The target was a STAS/SEC14 domain-containing protein from Hymenobacteraceae.

Target sequence: MIERDLLESQLQLTYRKDLDVLFLRWFKVPDSEGLRQGYMKALELAEEVGGSYWMFDLRSRGKVSEQDETWLLEEYFPMVEERLGQQNYFANLVMPSHYNYIEDSFGFEYLINLGKLTQLAVFTSEQEAVAWLLKSRADR

Starting antibody Fv, numbered sequentially along its heavy (H:) and light (L:) chains: VH: EVQLVQSGAEVKKPGSSVKVSCKASGRTRTFYFIHWVRQAPGQGLEWIGEILPFNDETNYNQKFKDRATLTVDKSTSTAYMELSSLRSEDTAVYYCARNKGVIFGPIALGIWGQGTLVTVSS VL: DIQMTQSPSSVSASVGDRVTITCKASQGVRDNLAWYQQKPGKSPKLLIYAGNNLHSGVPSRFSDSGSGTDFTLTISSLQPEDFATYFCQQSRRRPFTFGGGTKVEIK

Folding the sequences together gives this model.
């Protein structure tokens, strides 16, 4: 298990070798600079371990600014695809109110396929989020 | 600042088609829905549909589904709305608008084009 | 389709007045409601979205209250630039329908 605490990002990175899952757990909402740095450090760790199965624990972070959301979609996820060059699976673990917000915006059909090599899913149960990642790996 | 610039006014005969363009300034953005809305003279606003440039996903108001076609040319950052089988009641100002949020953000029409008057008369 | 009923259809008011405009949805829309301002010959302009969130650059004299089916746009102290037509729009379910509009006129 590899673990890194990123205080300026309010973020703990954990790679569990037994699951082959990279966990990003936020303790609270960081500012924009800290947020983006945390995501970049997570990509560095993913490159280091060859990870493709990500769990984002957003329950204590919540929604981010529109500008940061745009950066994630338009810059970060394309960068992950380019630098890792493989299919990546992102499970997003959120509070029920955040889940309702996403459902109200676009429905869940839009959340599954964000790019050729990028699949996203949204959960309110950590057990279901991890199960989805393990199933996605088994189905390869 | 992003601007949406629409094509000029058009006069059409009943039964014909019209294609209105909507060009976005600045960097190409693919994760914002582009909505189309119309306003008949002295009337309110009517939502026609939306398209996501990233994957060309469309959602239409059922009222227009058989006559409206939404497309995007990502290379020119230009969205198009084509309305066929025109009738006199299709006379309206047609607006494009970019959604305020990306696909995970709030649904609201944050940036509007200047509008395109389409007049259908015999 | 969710029908949006706006009232009144017009209101005459003076600069400095408090103006309220109501919008009623035929079904619950949670806080998925937006308000727009439109001046003659111009495109609509977003004022408020997703409940009581002011769009960038919109003065704080504009506010929304309510949830579910009944919403109220309030202009706390009417200014000369606020004479316009106002529309609500729900974004809970497609098609994203608008209210019929409320024209705010100078008294």

Every structure and effect reported here was computed by a predictive model, and none was measured.

The first trial made the replacement H:P106→Y in CDR-H3, where the proline lay against target Y101. With tyrosine introduced, the predicted verdict for binding was severe impairment. The variant could not be placed reliably on the target. Proline may have been needed to shape the loop, or the larger ring may not have fitted. The starting design remained the baseline.

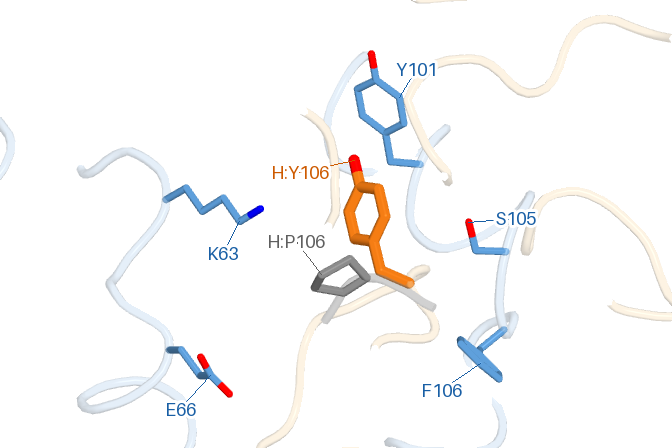
H:P106→Y is shown near target E66, Y101 and S105, with the old side chain gray, the new one orange and target residues blue. The close-ups each come from a single predicted structure, whose polar contacts are dashed; only those that persist from model to model count as bonds in the text.

The second trial combined H:R29→G in CDR-H1 with H:G105→S in CDR-H3. The arginine had formed a salt bridge with target E74, and the glycine a backbone hydrogen bond to target S105. Per the model, the pair probably boosted affinity, and it became the baseline. H:S105 kept the backbone bond and added a hydrogen bond to target E69. H:G29 only grazed target E74, but the backbones of H:T30 and H:F31 now bonded to that glutamate, while H:R27 lost its salt bridge with target E75. The new bonds plausibly outweighed the lost charge pairs, although neither replacement could be credited alone.

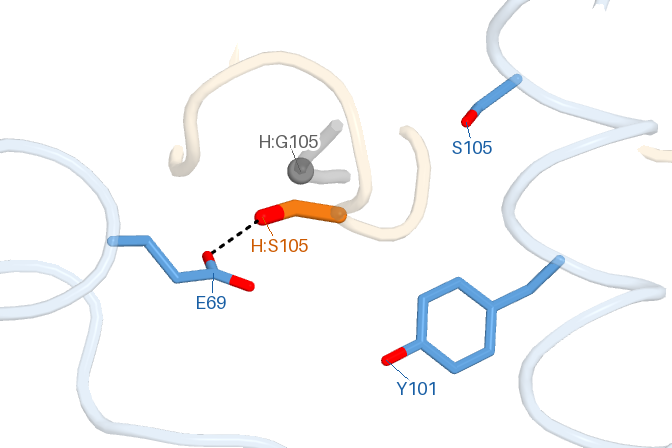
H:G105→S is shown with target E69, Y101 and S105.

The third trial tested H:Y32→R, at a CDR-H1 tyrosine that hydrogen-bonded to target T70. Predicted engagement of the target waned, and the tyrosine was retained. Arginine preserved the bond and added a salt bridge with target E66, but neighboring H:F31 lost contact with target L114. The added charge pair apparently did not compensate for disturbed packing.

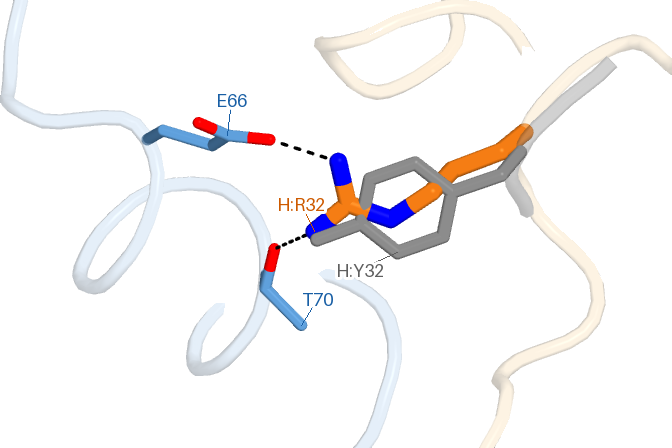
H:Y32→R is shown beside target E66 and T70.

The fourth trial introduced L:R94→L in CDR-L3, where arginine hydrogen-bonded to the backbone of target D104 and S105. The replacement appeared highly detrimental to modelled binding and was dropped. No dependable arrangement of the complex emerged. A leucine side chain cannot donate hydrogen bonds, which suggested that this polar anchor mattered.

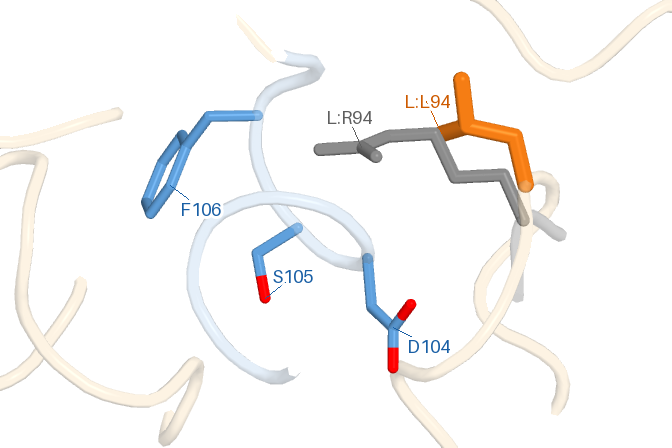
L:R94→L is shown with target D104, S105 and F106.

The fifth trial made H:E57→I, at a CDR-H2 glutamate resting against target Y110. Its effect on this binder was to leave predicted affinity about unchanged, so the baseline stood. Isoleucine met the same tyrosine, suggesting that the contact did not depend on charge. H:F31 lost its backbone bond to target E74 and H:F104 its contact with target L120, at no evident net cost.

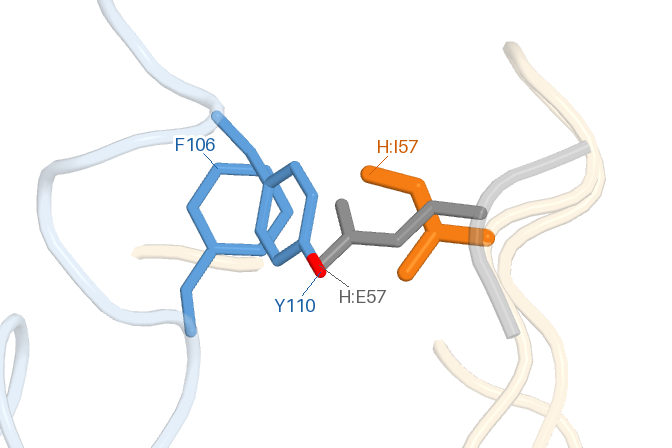
H:E57→I is shown near target F106 and Y110.

The sixth trial paired H:F33→D in CDR-H1 with H:I103→V in CDR-H3. Both original residues pressed against target F106. This binder was expected to bind far less avidly than the baseline and was set aside. Its position on the target was uncertain. Adding a carboxylate and shortening an aliphatic side chain may have stripped the hydrophobic cover from target F106, but the two effects could not be separated.

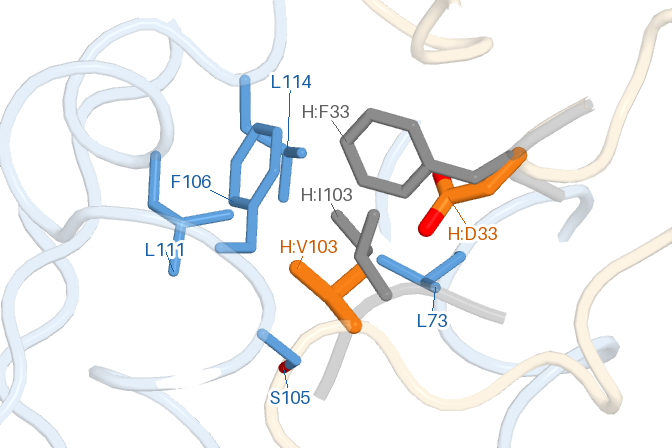
H:F33→D and H:I103→V are laid onto the earlier design's pose, near target L73, F106 and L114.

The seventh trial tested H:F31→R in CDR-H1. The phenylalanine contacted target L73, E74 and L114, and its backbone bonded to that glutamate. With arginine in place, the computed verdict was a large impairment, and the baseline was kept. The model found no convincing binding mode, possibly because a charged side chain was ill suited to the leucines of this helix and strand.

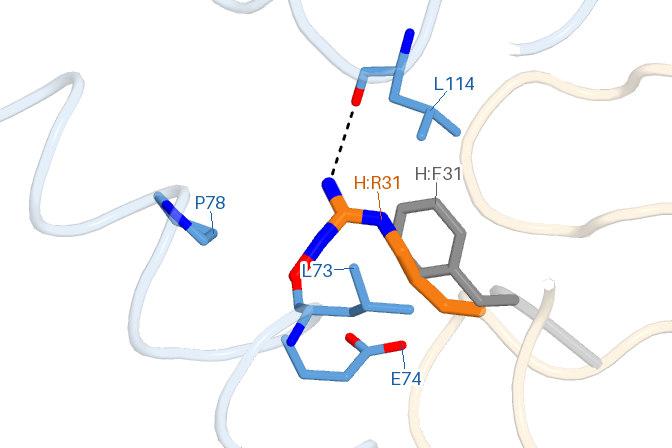
H:F31→R is shown among target L73, E74, P78 and L114.

The eighth trial made H:K100→N in CDR-H3, where lysine lay along target E66 and formed a salt bridge with it. According to the model, the replacement probably lowered affinity, and it was not adopted. Asparagine scarcely reached the glutamate, so the loss of both length and charge was the likely cause.

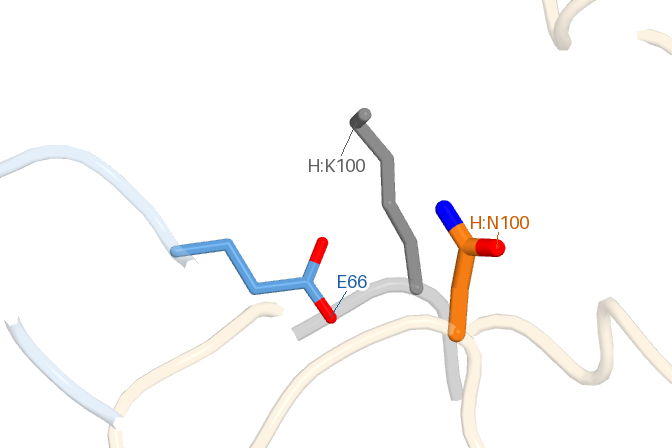
H:K100→N is shown with target E66.

The ninth trial introduced H:V102→P, at a CDR-H3 valine touching E69 and L73 on a target helix. Predicted engagement intensified, and the variant became the baseline. Proline kept both contacts and also reached target E66. Nearby, H:F104 gained packing and a backbone hydrogen bond with target E69 while parting from target L120. The rigid proline ring may have held the loop in a shape matching the helix.

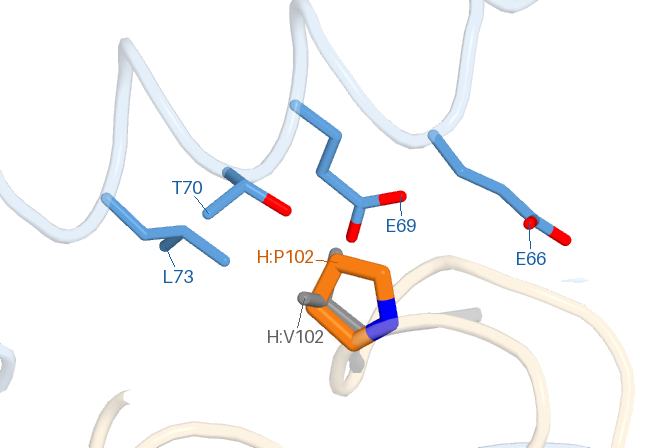
H:V102→P is shown against target E66, E69, T70 and L73.

The tenth trial combined H:F33→R with H:I107→Q in CDR-H3. The original residues had touched target F106 and S105, respectively. Together the replacements appeared inconsequential for predicted binding, and neither was carried forward. H:R33 and the H:I103 backbone hydrogen-bonded to target S105, which H:Q107 still touched. H:F104 reached target F106, and L:R30 bonded to target N100. Against this, H:F31 lost its backbone bond to target E74 and L:R92 its packing with target D104. The gains and losses presumably cancelled.

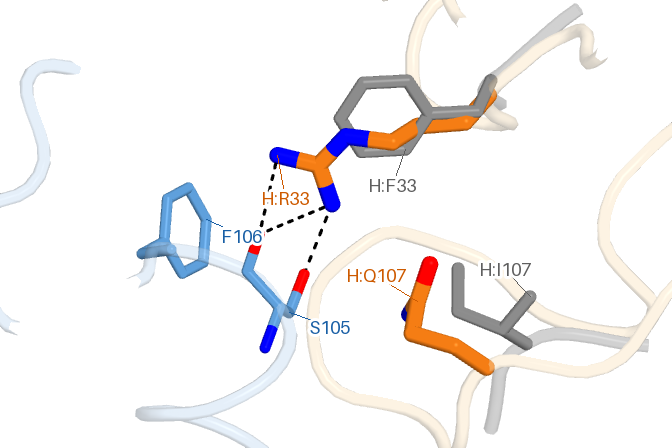
H:F33→R and H:I107→Q are shown with target S105 and F106.

The eleventh trial tested H:K100→R, again at the lysine paired with target E66. Its effect was to lower computed affinity, so lysine stayed. Arginine maintained both the packing and the salt bridge, and H:S105 gained contact with the same glutamate. These contacts did not explain the decline, though positive charge alone seemed insufficient here.

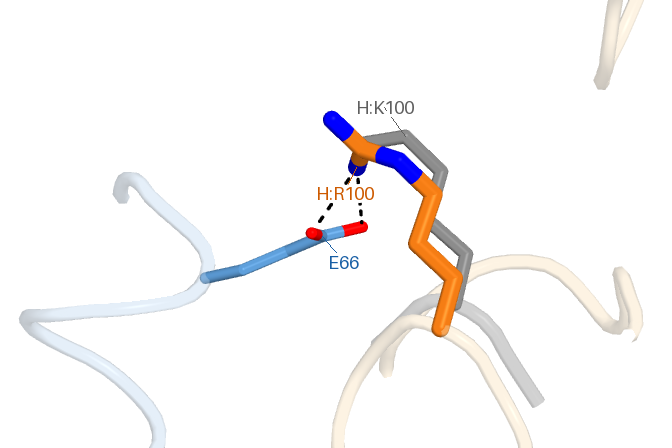
H:K100→R is shown beside target E66.

The twelfth trial made L:N32→R in CDR-L1, where asparagine touched and hydrogen-bonded to target D104. The resulting binder was expected to bind more avidly than the baseline, and it took that role. Arginine formed a salt bridge with target D104 and extended to target Y101, although L:R92 no longer packed against the aspartate. A long, positive side chain probably suited this adjoining acid and aromatic ring.

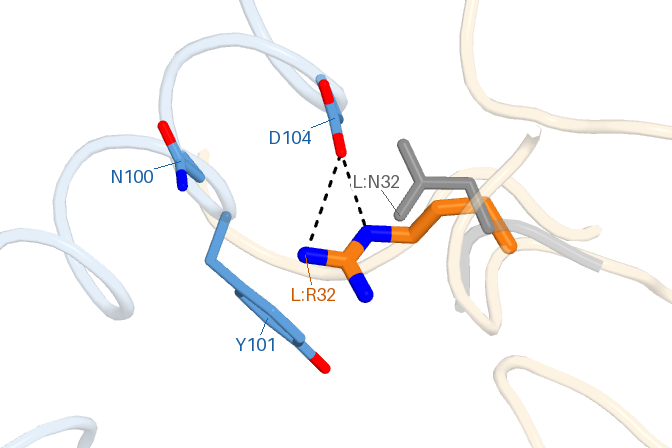
L:N32→R is shown with target N100, Y101 and D104.

The thirteenth trial paired H:K100→S with L:R92→Q in CDR-L3. The original residues formed salt bridges with target E66 and D104, respectively. With both replacements introduced, the predicted verdict was severe impairment, and the baseline held. No trustworthy placement was obtained. Removing positive partners from two acidic sites was a plausible cause, although the share due to each was unknown.

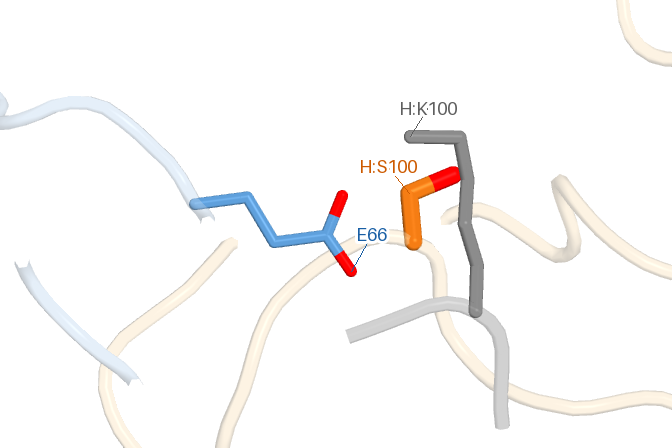
H:K100→S is shown near target E66.

The fourteenth trial introduced H:I107→N, at the isoleucine lying against target S105. Per the model, it probably raised affinity, and it joined the baseline. Asparagine hydrogen-bonded to the backbone of target S105, and the H:F104 backbone also bonded to that serine. L:R32 exchanged its salt bridge for hydrogen bonds to the backbone of target Y101 and D104. The short amide likely satisfied a polar group that isoleucine could only cover.

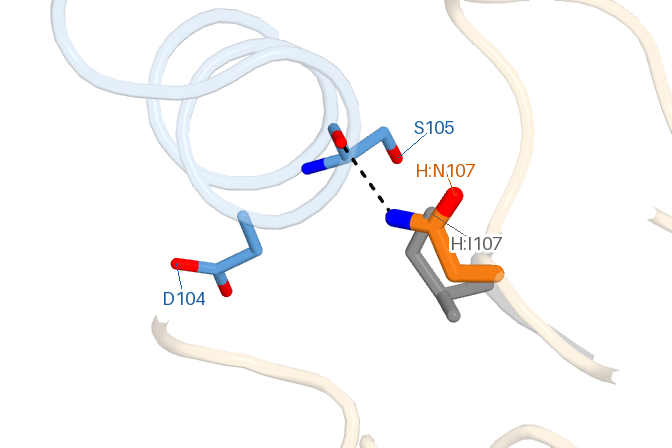
H:I107→N is shown with target D104 and S105.

The fifteenth trial tested H:S105→R. This serine touched target E66, hydrogen-bonded to target E69 and made a backbone bond to target S105. Modelled engagement waned sharply, and serine was retained. Arginine still touched target E66, formed a salt bridge with target E69 and bonded to the backbone of target V64. H:Y32 and L:R94 also gained hydrogen bonds, to target E66 and the target F106 backbone. However, the backbone bond to target S105 disappeared, as did the salt bridge between H:K100 and target E66. The bulky residue may have displaced interactions worth more than those it added.

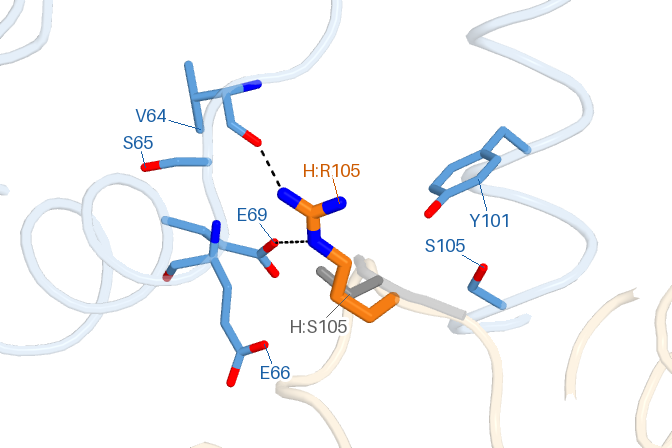
H:S105→R is shown among target V64, E66, E69 and S105.

The sixteenth trial made H:F54→Y in CDR-H2, where phenylalanine rested on L114 in a target strand. The replacement appeared inconsequential for predicted binding and was not kept. Tyrosine preserved that contact and added target F77. H:E57 and H:N59 engaged target Y110, while H:F104 lost target I112. Either aromatic ring seemed adequate, and the additional contacts brought no clear advantage.

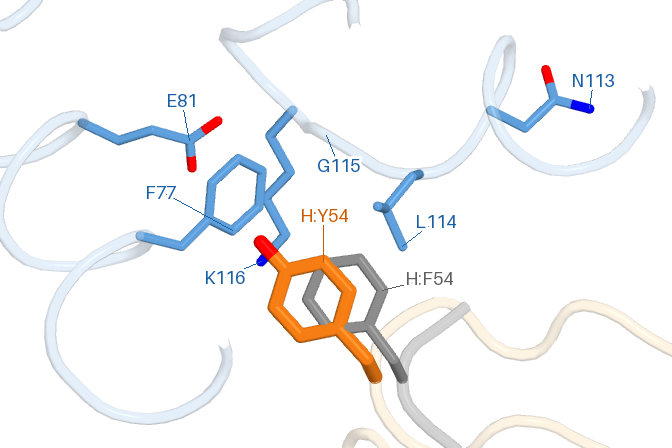
H:F54→Y is shown near target F77, N113, L114 and G115.

The best design overall was that of the fourteenth trial, carrying H:R29→G, H:V102→P, H:G105→S, H:I107→N and L:N32→R. Its interface was modelled with confidence, and its predicted binding was far better than that of the start.

Final sequences: VH: EVQLVQSGAEVKKPGSSVKVSCKASGRTGTFYFIHWVRQAPGQGLEWIGEILPFNDETNYNQKFKDRATLTVDKSTSTAYMELSSLRSEDTAVYYCARNKGPIFSPNALGIWGQGTLVTVSS VL: DIQMTQSPSSVSASVGDRVTITCKASQGVRDRLAWYQQKPGKSPKLLIYAGNNLHSGVPSRFSDSGSGTDFTLTISSLQPEDFATYFCQQSRRRPFTFGGGTKVEIK

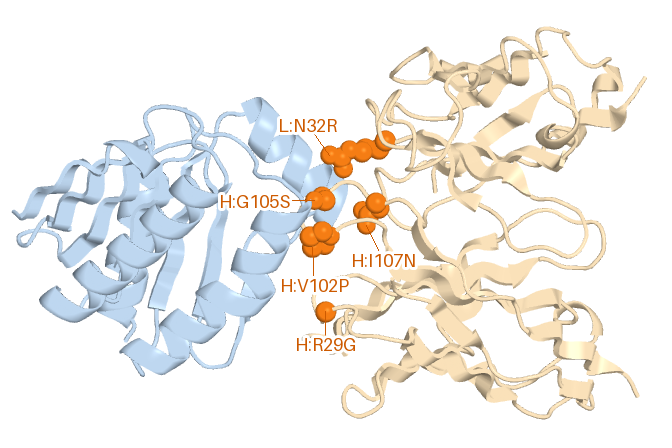
The whole final complex is shown with the target pale blue, the binder pale orange and side chains differing from the start as orange spheres.

Overall, the predictions favored a binder that met the target's acidic helices with well-placed positive and polar groups. Target E66 was best served by lysine at H:100. Target D104 was surrounded by L:R30, L:R32, L:R92 and L:R93, while L:R94 and the short amide of H:N107 bonded to the backbone of target S105. Hydrophobic packing came from H:F31, H:F33, H:F54, H:I103 and H:F104, which together covered target L73, F106, I112 and L114, and H:Y32 bonded to target T70. In CDR-H3, the predictions favored prolines at H:102 and H:106 and a small residue at H:105, where serine helped in combination with glycine at H:29. They disfavored bulky replacements at H:105 or H:106, arginine at H:31, H:32 or H:100, the pairing of H:D33 with H:V103, and removal of the basic side chains at H:100 or L:94. An added salt bridge did not by itself ensure better predicted binding.